The binder, an antibody Fv, covered a largely helical surface of an antitermination protein from Moraxellaceae. Tryptophans, leucines and methionines lay there among charged side chains, with a glycine-rich loop alongside.

Target sequence: MGTDKRLHVLQVVNWKRFSAADWVIQYGVWLNTPTYGQAGAGGGDSSPLAVMIDKADTKKVRQATPIRPDLQINDIEARAVSKVLQEMLARIDLDESRCAWYLILRYEHEWTDKALSIMEQCTIPAARKKQKKALEYFKKRTGCL

Starting design: VH: QVQLQQSGADLVRPGASVKLSCTASGFRHKKQTLHWVKQRPEQGLEWIGRIEIVFGEEKYAPKFQDKATLTADTSSNTAYLQLSSLTSEDTAVYYCGRMGIDHSWGQGTTLTVSS VL: DIVMTQSQKLMSTSVGDRVSITCKASQIISNMFAWYQQKPGQSPKPLIYLIRFRHTGVPDRFTGSGSGTDFTLTINNVQSDDLADYFCLQENPLPWTFGAGTKLELK

All structures and binding effects described here were computed, and only experiments could confirm them. Numbering is sequential along each chain and follows no antibody scheme. Binder residues are labelled heavy-chain or light-chain, and all others belong to the target. Each trial started from the incumbent, the best design up to that point.

## Trial 1: CDR-H1 and CDR-L1

Heavy-chain Lys31→Tyr + light-chain Ile29→Phe left the predicted hold on the target about as it was. The tyrosine still rested against target Leu31 but could not keep the lysine's salt bridge to Glu108. The phenylalanine only grazed Leu94, as the isoleucine had. The pose shifted, bringing light-chain residues onto target Trp111, which may have offset the loss. Neither swap was kept.

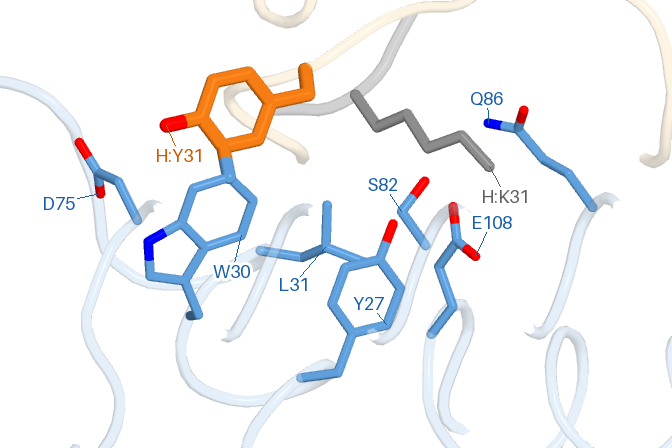
Heavy-chain Lys31→Tyr, with the old side chain gray, the new one orange, and target residues including Leu31 and Glu108 blue. The close-ups each come from a single predicted structure, whose polar contacts are dashed; a bond that most other predictions lack is treated as absent in the text.

## Trial 2: CDR-H1 and CDR-H2

Heavy-chain Phe27→His + heavy-chain Phe55→Gln seemed to diminish predicted affinity, and the incumbent stayed. The first phenylalanine had lain along the loop from Gln38 to Gly41, and the second against Trp30, Arg79 and Ser82. More polar side chains may have weakened this packing, but the variant could not be placed reliably, so its contacts were unknown.

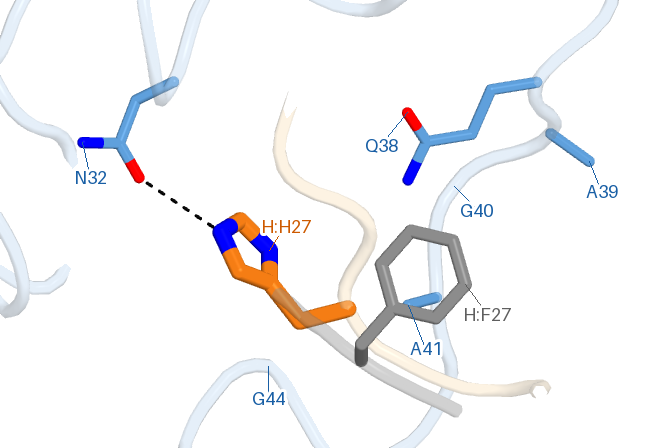
Heavy-chain Phe27→His with target Gln38, Ala39, Gly40 and Gly41.

## Trial 3: CDR-H1 and CDR-L2

Our model estimated that heavy-chain Phe27→Leu + light-chain Arg52→Asn diminished binding. The leucine merely brushed Gln38, giving up the packing and backbone hydrogen bonds along the glycine-rich loop. The shorter asparagine lost the arginine's hydrogen bond to the Met119 backbone. The two effects could not be separated, and both swaps were dropped.

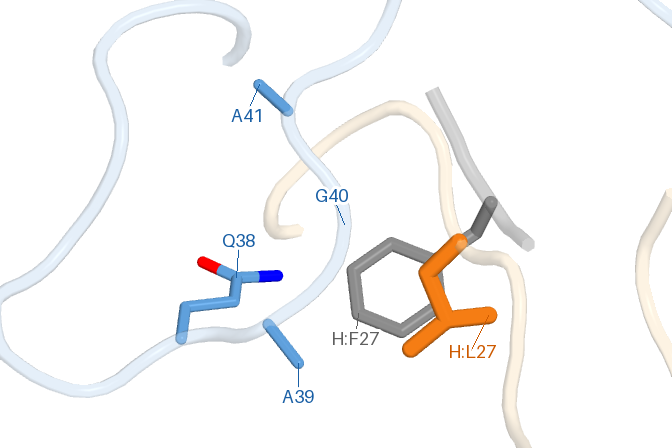
Heavy-chain Phe27→Leu with target Gln38 through Gly41.

## Trial 4: CDR-L2 and CDR-L3

The light-chain Phe53→Leu + light-chain Pro93→Tyr form was predicted to perform on a par with the incumbent. The phenylalanine had covered Leu49, Met52 and Met119, whereas the leucine met Trp111 in a shifted pose. The tyrosine reached Ile92, where the proline had only skimmed Ala90. Hydrophobic contacts were apparently traded evenly, and the incumbent remained.

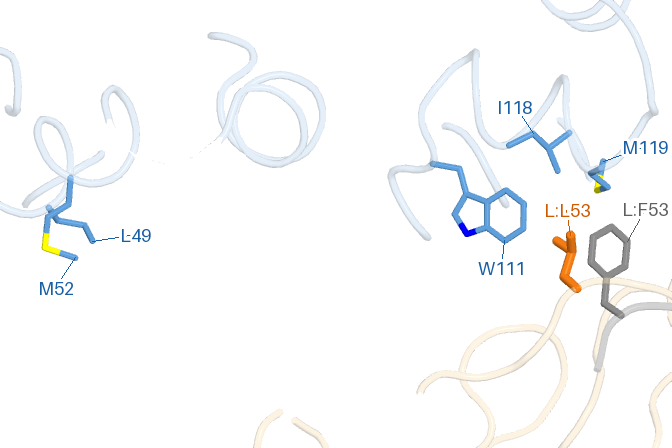
Light-chain Phe53→Leu with target Leu49, Met52, Trp111 and Met119.

## Trial 5: CDR-H1 and CDR-L1

With heavy-chain Arg28→Thr + light-chain Ile28→Tyr, the modelled binder appeared to bind about as tightly. Removing the arginine cost a salt bridge to Glu110 but also took a positive charge away from Arg68, effects that may have cancelled. The tyrosine made less contact with Leu94 than the isoleucine had. Neither was carried forward.

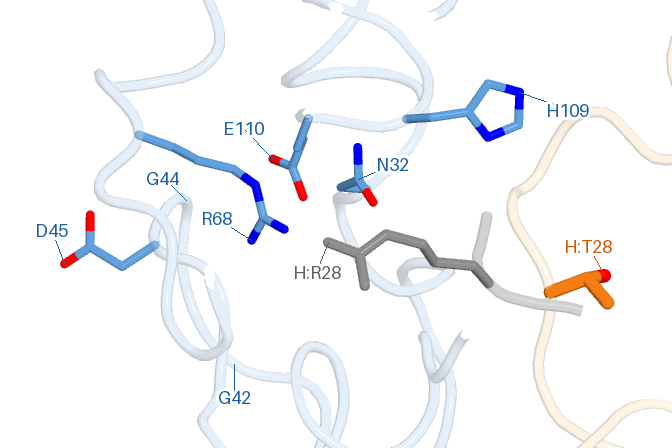
Heavy-chain Arg28→Thr with target Arg68 and Glu110.

## Trial 6: CDR-H1

Heavy-chain Phe27→Ser + heavy-chain Lys31→Arg was predicted to leave binding essentially unchanged, so the incumbent stood. The serine let go of the glycine-rich loop. The arginine preserved the lysine's Leu31 packing and Glu108 salt bridge, and added a hydrogen bond to Tyr27. Either the loop contacts mattered little, or this bond and the shifted pose compensated.

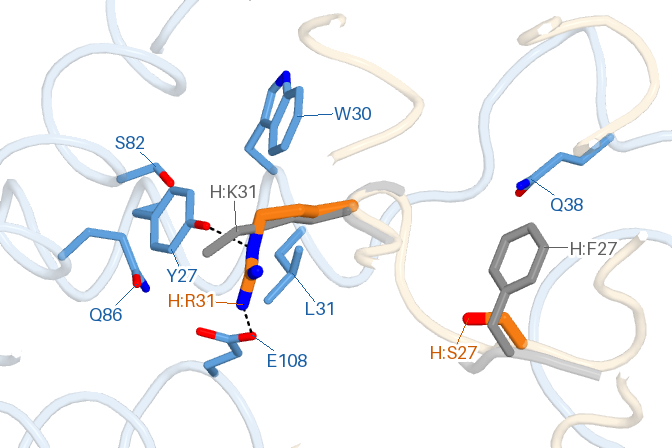
Heavy-chain Phe27→Ser + heavy-chain Lys31→Arg with target Tyr27, Leu31, Gln38 and Glu108.

## Trial 7: CDR-H1 and CDR-H3

Heavy-chain Arg28→Lys + heavy-chain Ile101→Val tightened the predicted hold, and the pair entered the incumbent. The lysine lost the Glu110 salt bridge but no longer sat near Arg68. The smaller valine kept Trp101, His109 and Trp111 while releasing Ser47 and Leu105. As the pose moved, heavy-chain His29 gained a hydrogen bond to Asn32 and light-chain Leu50 settled on Trp111. Reduced repulsion or this reseating may have helped, but neither swap was tested alone.

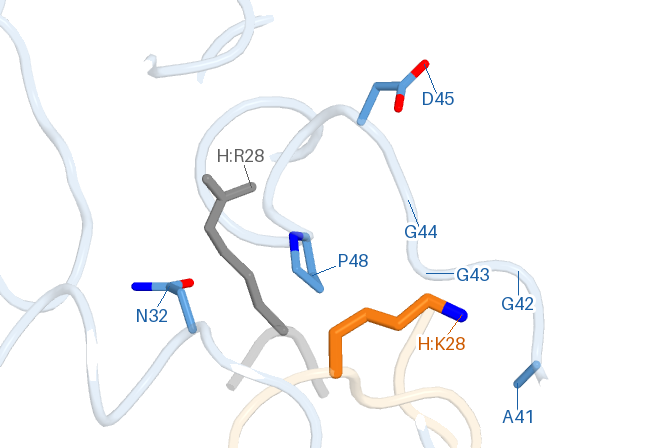
Heavy-chain Arg28→Lys with target Asn32, Gly42, Gly44 and Asp45.

## Trial 8: CDR-H3 and CDR-L2

Heavy-chain Val101→Asn + light-chain Leu50→Phe seemed to lower computed affinity and was discarded. The asparagine retained His109 but lost Trp101 and Trp111, plausibly because a polar amide suited these rings poorly. The bulkier phenylalanine kept Trp101 and exchanged Trp111 for Leu49, while light-chain Arg52 lost its bond to the Met119 backbone.

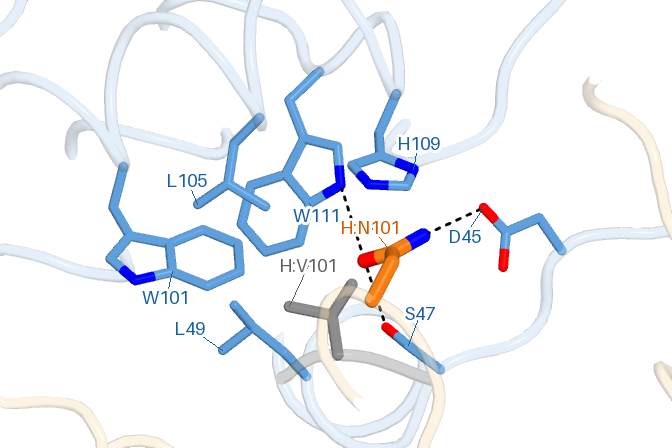
Heavy-chain Val101→Asn with target Trp101, His109 and Trp111.

## Trial 9: CDR-L1 and CDR-L3

Our model estimated that light-chain Asn31→Asp + light-chain Asn92→Arg weakened binding, so neither was kept. The aspartate replaced a hydrogen bond to Trp101 with a salt bridge to Arg98, but sat near the like-charged Glu120. The arginine still touched Leu89, without the asparagine's hydrogen bonds to that residue's backbone and to Ser97. The new charges probably did not repay the lost bonds.

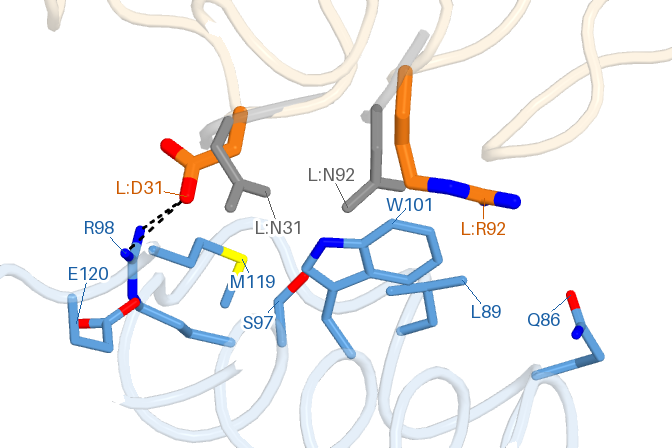
Light-chain Asn31→Asp + light-chain Asn92→Arg with target Leu89, Ser97, Arg98, Trp101 and Glu120.

## Trial 10: CDR-L2

The light-chain Phe53→Leu + light-chain Thr56→Tyr form came out about level with the incumbent in predicted binding and was not retained. The leucine left Ile118 and Met119 and only grazed Trp111. Light-chain position 56 made no lasting contact before or after. Heavy-chain Phe55 gained packing against Ser82, perhaps balancing the lost ring.

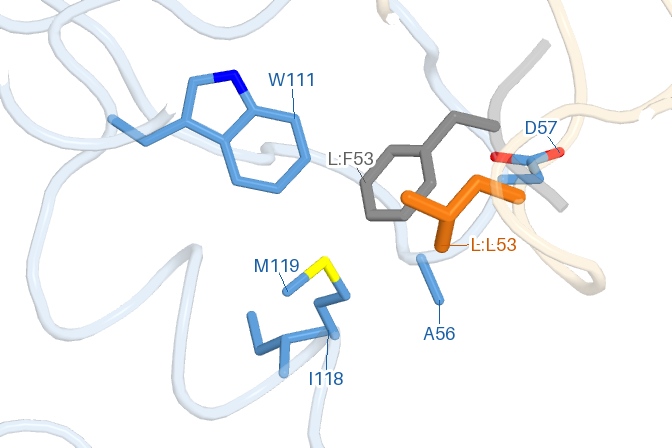
Light-chain Phe53→Leu with target Trp111, Ile118 and Met119.

## Trial 11: CDR-H1

With heavy-chain Lys28→Arg + heavy-chain Lys30→Arg, the binder was predicted to bind about as tightly as the incumbent, which stayed. Heavy-chain Arg28 bonded to Asn32 and regained the Glu110 salt bridge, along with the unfavorable closeness to Arg68. Heavy-chain Arg30 added a salt bridge to Asp75 and hydrogen bonds to the Trp30 and Thr33 backbones. The cost of stripping water from these polar groups may have absorbed the gains.

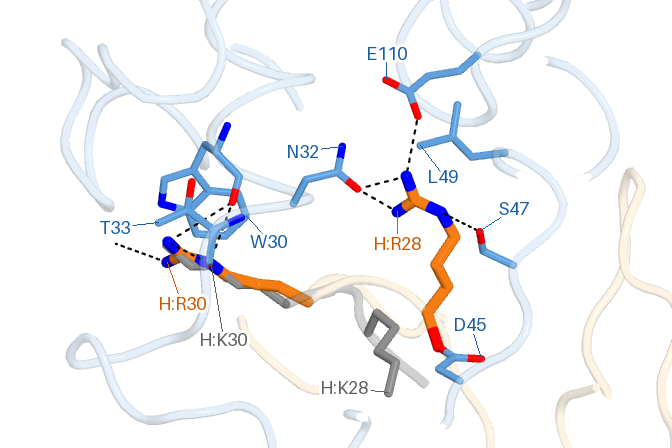
Heavy-chain Lys28→Arg + heavy-chain Lys30→Arg with target Trp30, Asn32, Thr33 and Glu110.

## Trial 12: CDR-H2 and CDR-L1

Heavy-chain Arg50→Asn + light-chain Ser30→Asn was predicted to make a better binder, which became the incumbent. The heavy-chain swap removed a positive charge that had scarcely reached Gln86. On the light chain, the serine had only brushed Leu94, whereas the longer asparagine hydrogen-bonded to Ser97. That bond was a plausible contributor, although removing the arginine could also have helped.

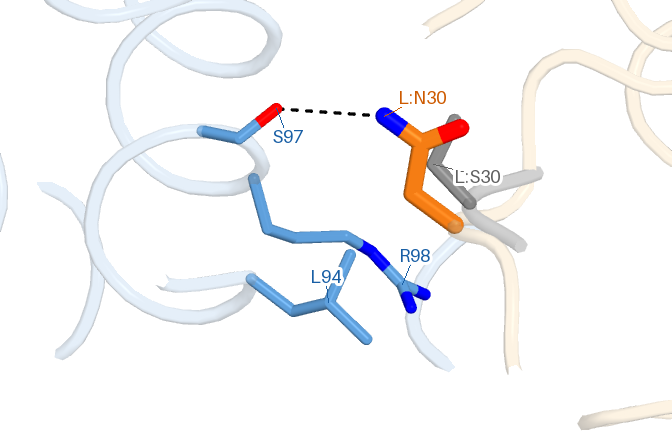
Light-chain Ser30→Asn with target Leu94, Ser97 and Arg98.

## Trial 13: CDR-H1 and CDR-H2

Heavy-chain Lys31→Asn + heavy-chain Phe55→Lys left the predicted hold far looser and was dropped. The swaps removed the charge paired with Glu108 and the ring lying against Trp30 and Arg79. The new lysine might also have been repelled by Arg79, but no dependable pose emerged to show this.

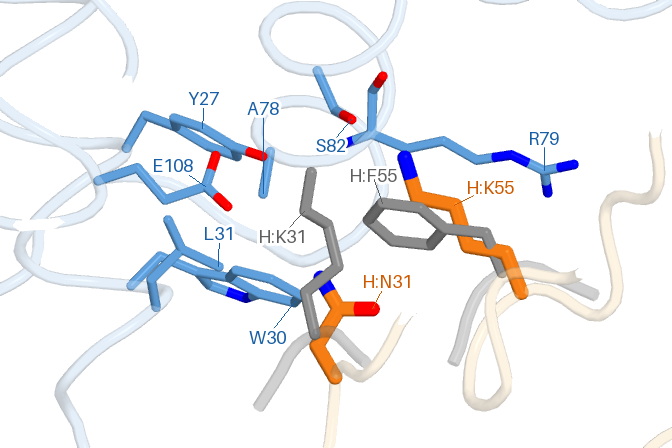
Heavy-chain Lys31→Asn + heavy-chain Phe55→Lys, overlaid on the earlier design's pose, with target Trp30, Arg79 and Glu108.

## Trial 14: CDR-H3

Heavy-chain Gly100→Leu + heavy-chain Val101→Leu seemed to enhance predicted affinity, and both joined the incumbent. Where the glycine had hardly met target Trp101, heavy-chain Leu100 now lay against it. Heavy-chain Leu101 kept the valine's contacts with Trp101, His109 and Trp111 and extended to Leu105. Together, the larger side chains probably buried this hydrophobic patch more fully.

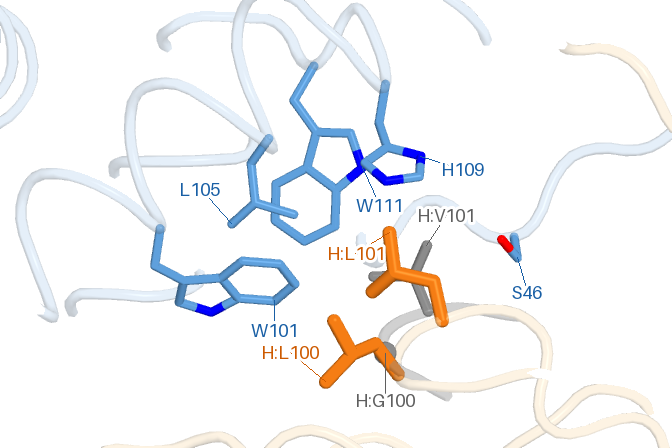
Heavy-chain Gly100→Leu + heavy-chain Val101→Leu with target Trp101, Leu105, His109 and Trp111.

## Trial 15: CDR-L2 and CDR-L3

Our model estimated that light-chain Phe53→Tyr + light-chain Asn92→Ser greatly diminished binding, and the incumbent stayed. The tyrosine kept Met119 and hydrogen-bonded to its backbone, but lost Met52 and Ile118. The serine, probably too short, gave up the hydrogen bonds to Ser97 and the Leu89 backbone. Both losses may have contributed.

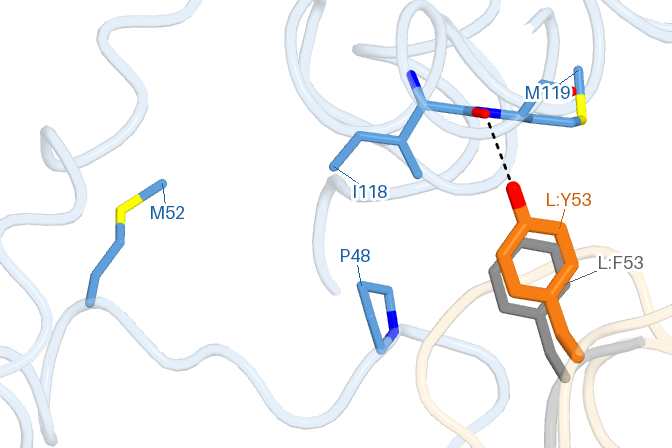
Light-chain Phe53→Tyr with target Met52, Ile118 and Met119.

## Trial 16: CDR-L1 and CDR-L3

The light-chain Asn31→Leu + light-chain Asn92→Phe form was predicted to perform worse than the incumbent and was set aside. The leucine lay against Arg98, Trp101 and Met119, and the phenylalanine against Leu89 and Trp101. Neither side chain could replace the asparagines' hydrogen bonds to Trp101, Ser97 and the Leu89 backbone. The extra packing apparently did not compensate.

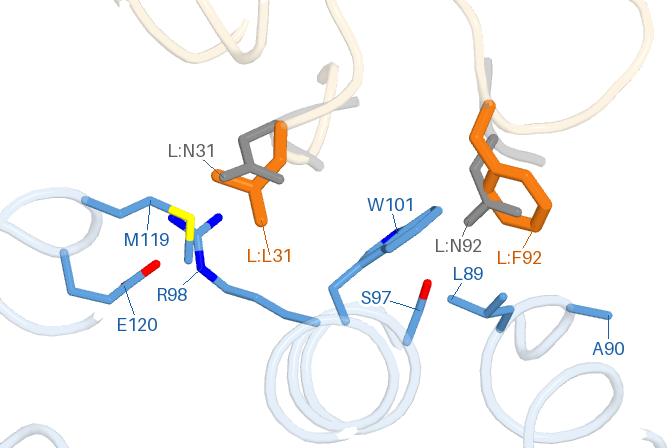
Light-chain Asn31→Leu + light-chain Asn92→Phe with target Leu89, Ser97, Arg98 and Trp101.

## Trial 17: CDR-H1 and CDR-L3

With heavy-chain Thr33→Phe + light-chain Asn92→Phe, the modelled binder appeared to bind less tightly, and neither swap was kept. The heavy-chain ring only skimmed Gln86, from a position previously out of contact. The light-chain ring met Leu89 and Ala90 without the asparagine's hydrogen bonds, and light-chain Asn30 also lost its bond to Ser97. This again suggested that the polar network mattered.

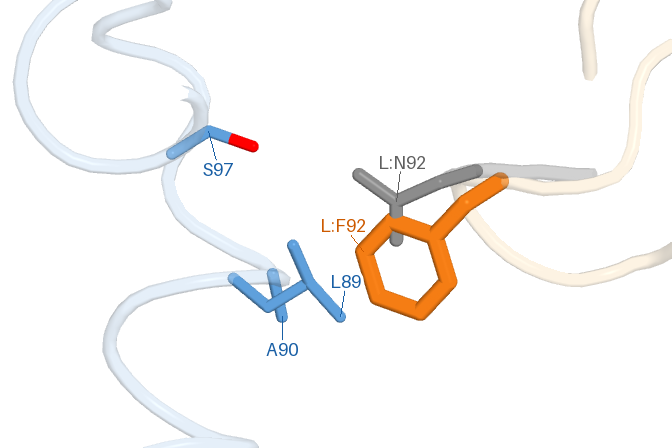
Light-chain Asn92→Phe with target Leu89, Ala90 and Ser97.

## The final incumbent

The best design came from trial 14. It carried heavy-chain Arg28→Lys + Arg50→Asn + Gly100→Leu + Ile101→Leu, together with light-chain Ser30→Asn. It was predicted to bind far better than the starting design, through a confidently modelled interface.

Final design: VH: QVQLQQSGADLVRPGASVKLSCTASGFKHKKQTLHWVKQRPEQGLEWIGNIEIVFGEEKYAPKFQDKATLTADTSSNTAYLQLSSLTSEDTAVYYCGRMLLDHSWGQGTTLTVSS VL: DIVMTQSQKLMSTSVGDRVSITCKASQIINNMFAWYQQKPGQSPKPLIYLIRFRHTGVPDRFTGSGSGTDFTLTINNVQSDDLADYFCLQENPLPWTFGAGTKLELK

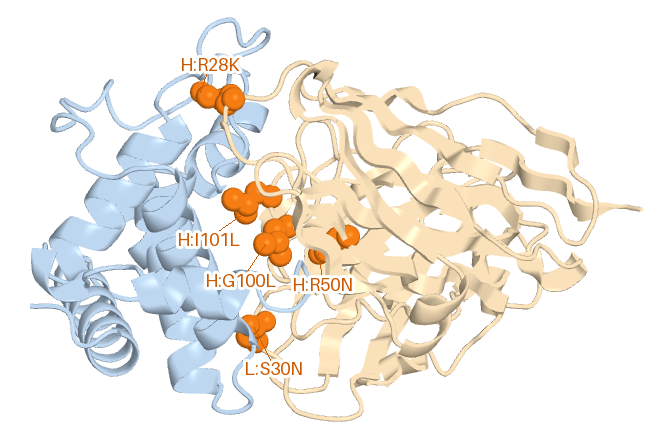
The final complex, with the target pale blue, the binder pale orange, and side chains that differ from the start as orange spheres.

## What the predictions favored

The predictions favored aliphatic side chains against target Trp101, Leu105, His109 and Trp111, with leucines at heavy-chain 100 and 101 the best combination tried. Around Ser97, they favored neutral amides at light-chain 30, 31 and 92, which hydrogen-bonded to that serine, Trp101 or the Leu89 backbone. Every trial that replaced light-chain Asn92 fared worse, although each included a second swap.

The favored design also kept heavy-chain Phe55 against Trp30 and Arg79, heavy-chain His29, Lys30 and Lys31 around Leu31, and heavy-chain Glu57 paired with Arg79 and Lys83. Light-chain Leu50, Arg52 and Phe53 gathered around Met119. Heavy-chain 27, 28 and 31 and light-chain 53 each tolerated some substitutions.

Within the limits of paired swaps, the predictions argued against polar replacements at heavy-chain 55 and 101, and against trading the light-chain asparagines' hydrogen bonds for charge or bulk. Adding salt bridges did not in itself ensure tighter predicted binding.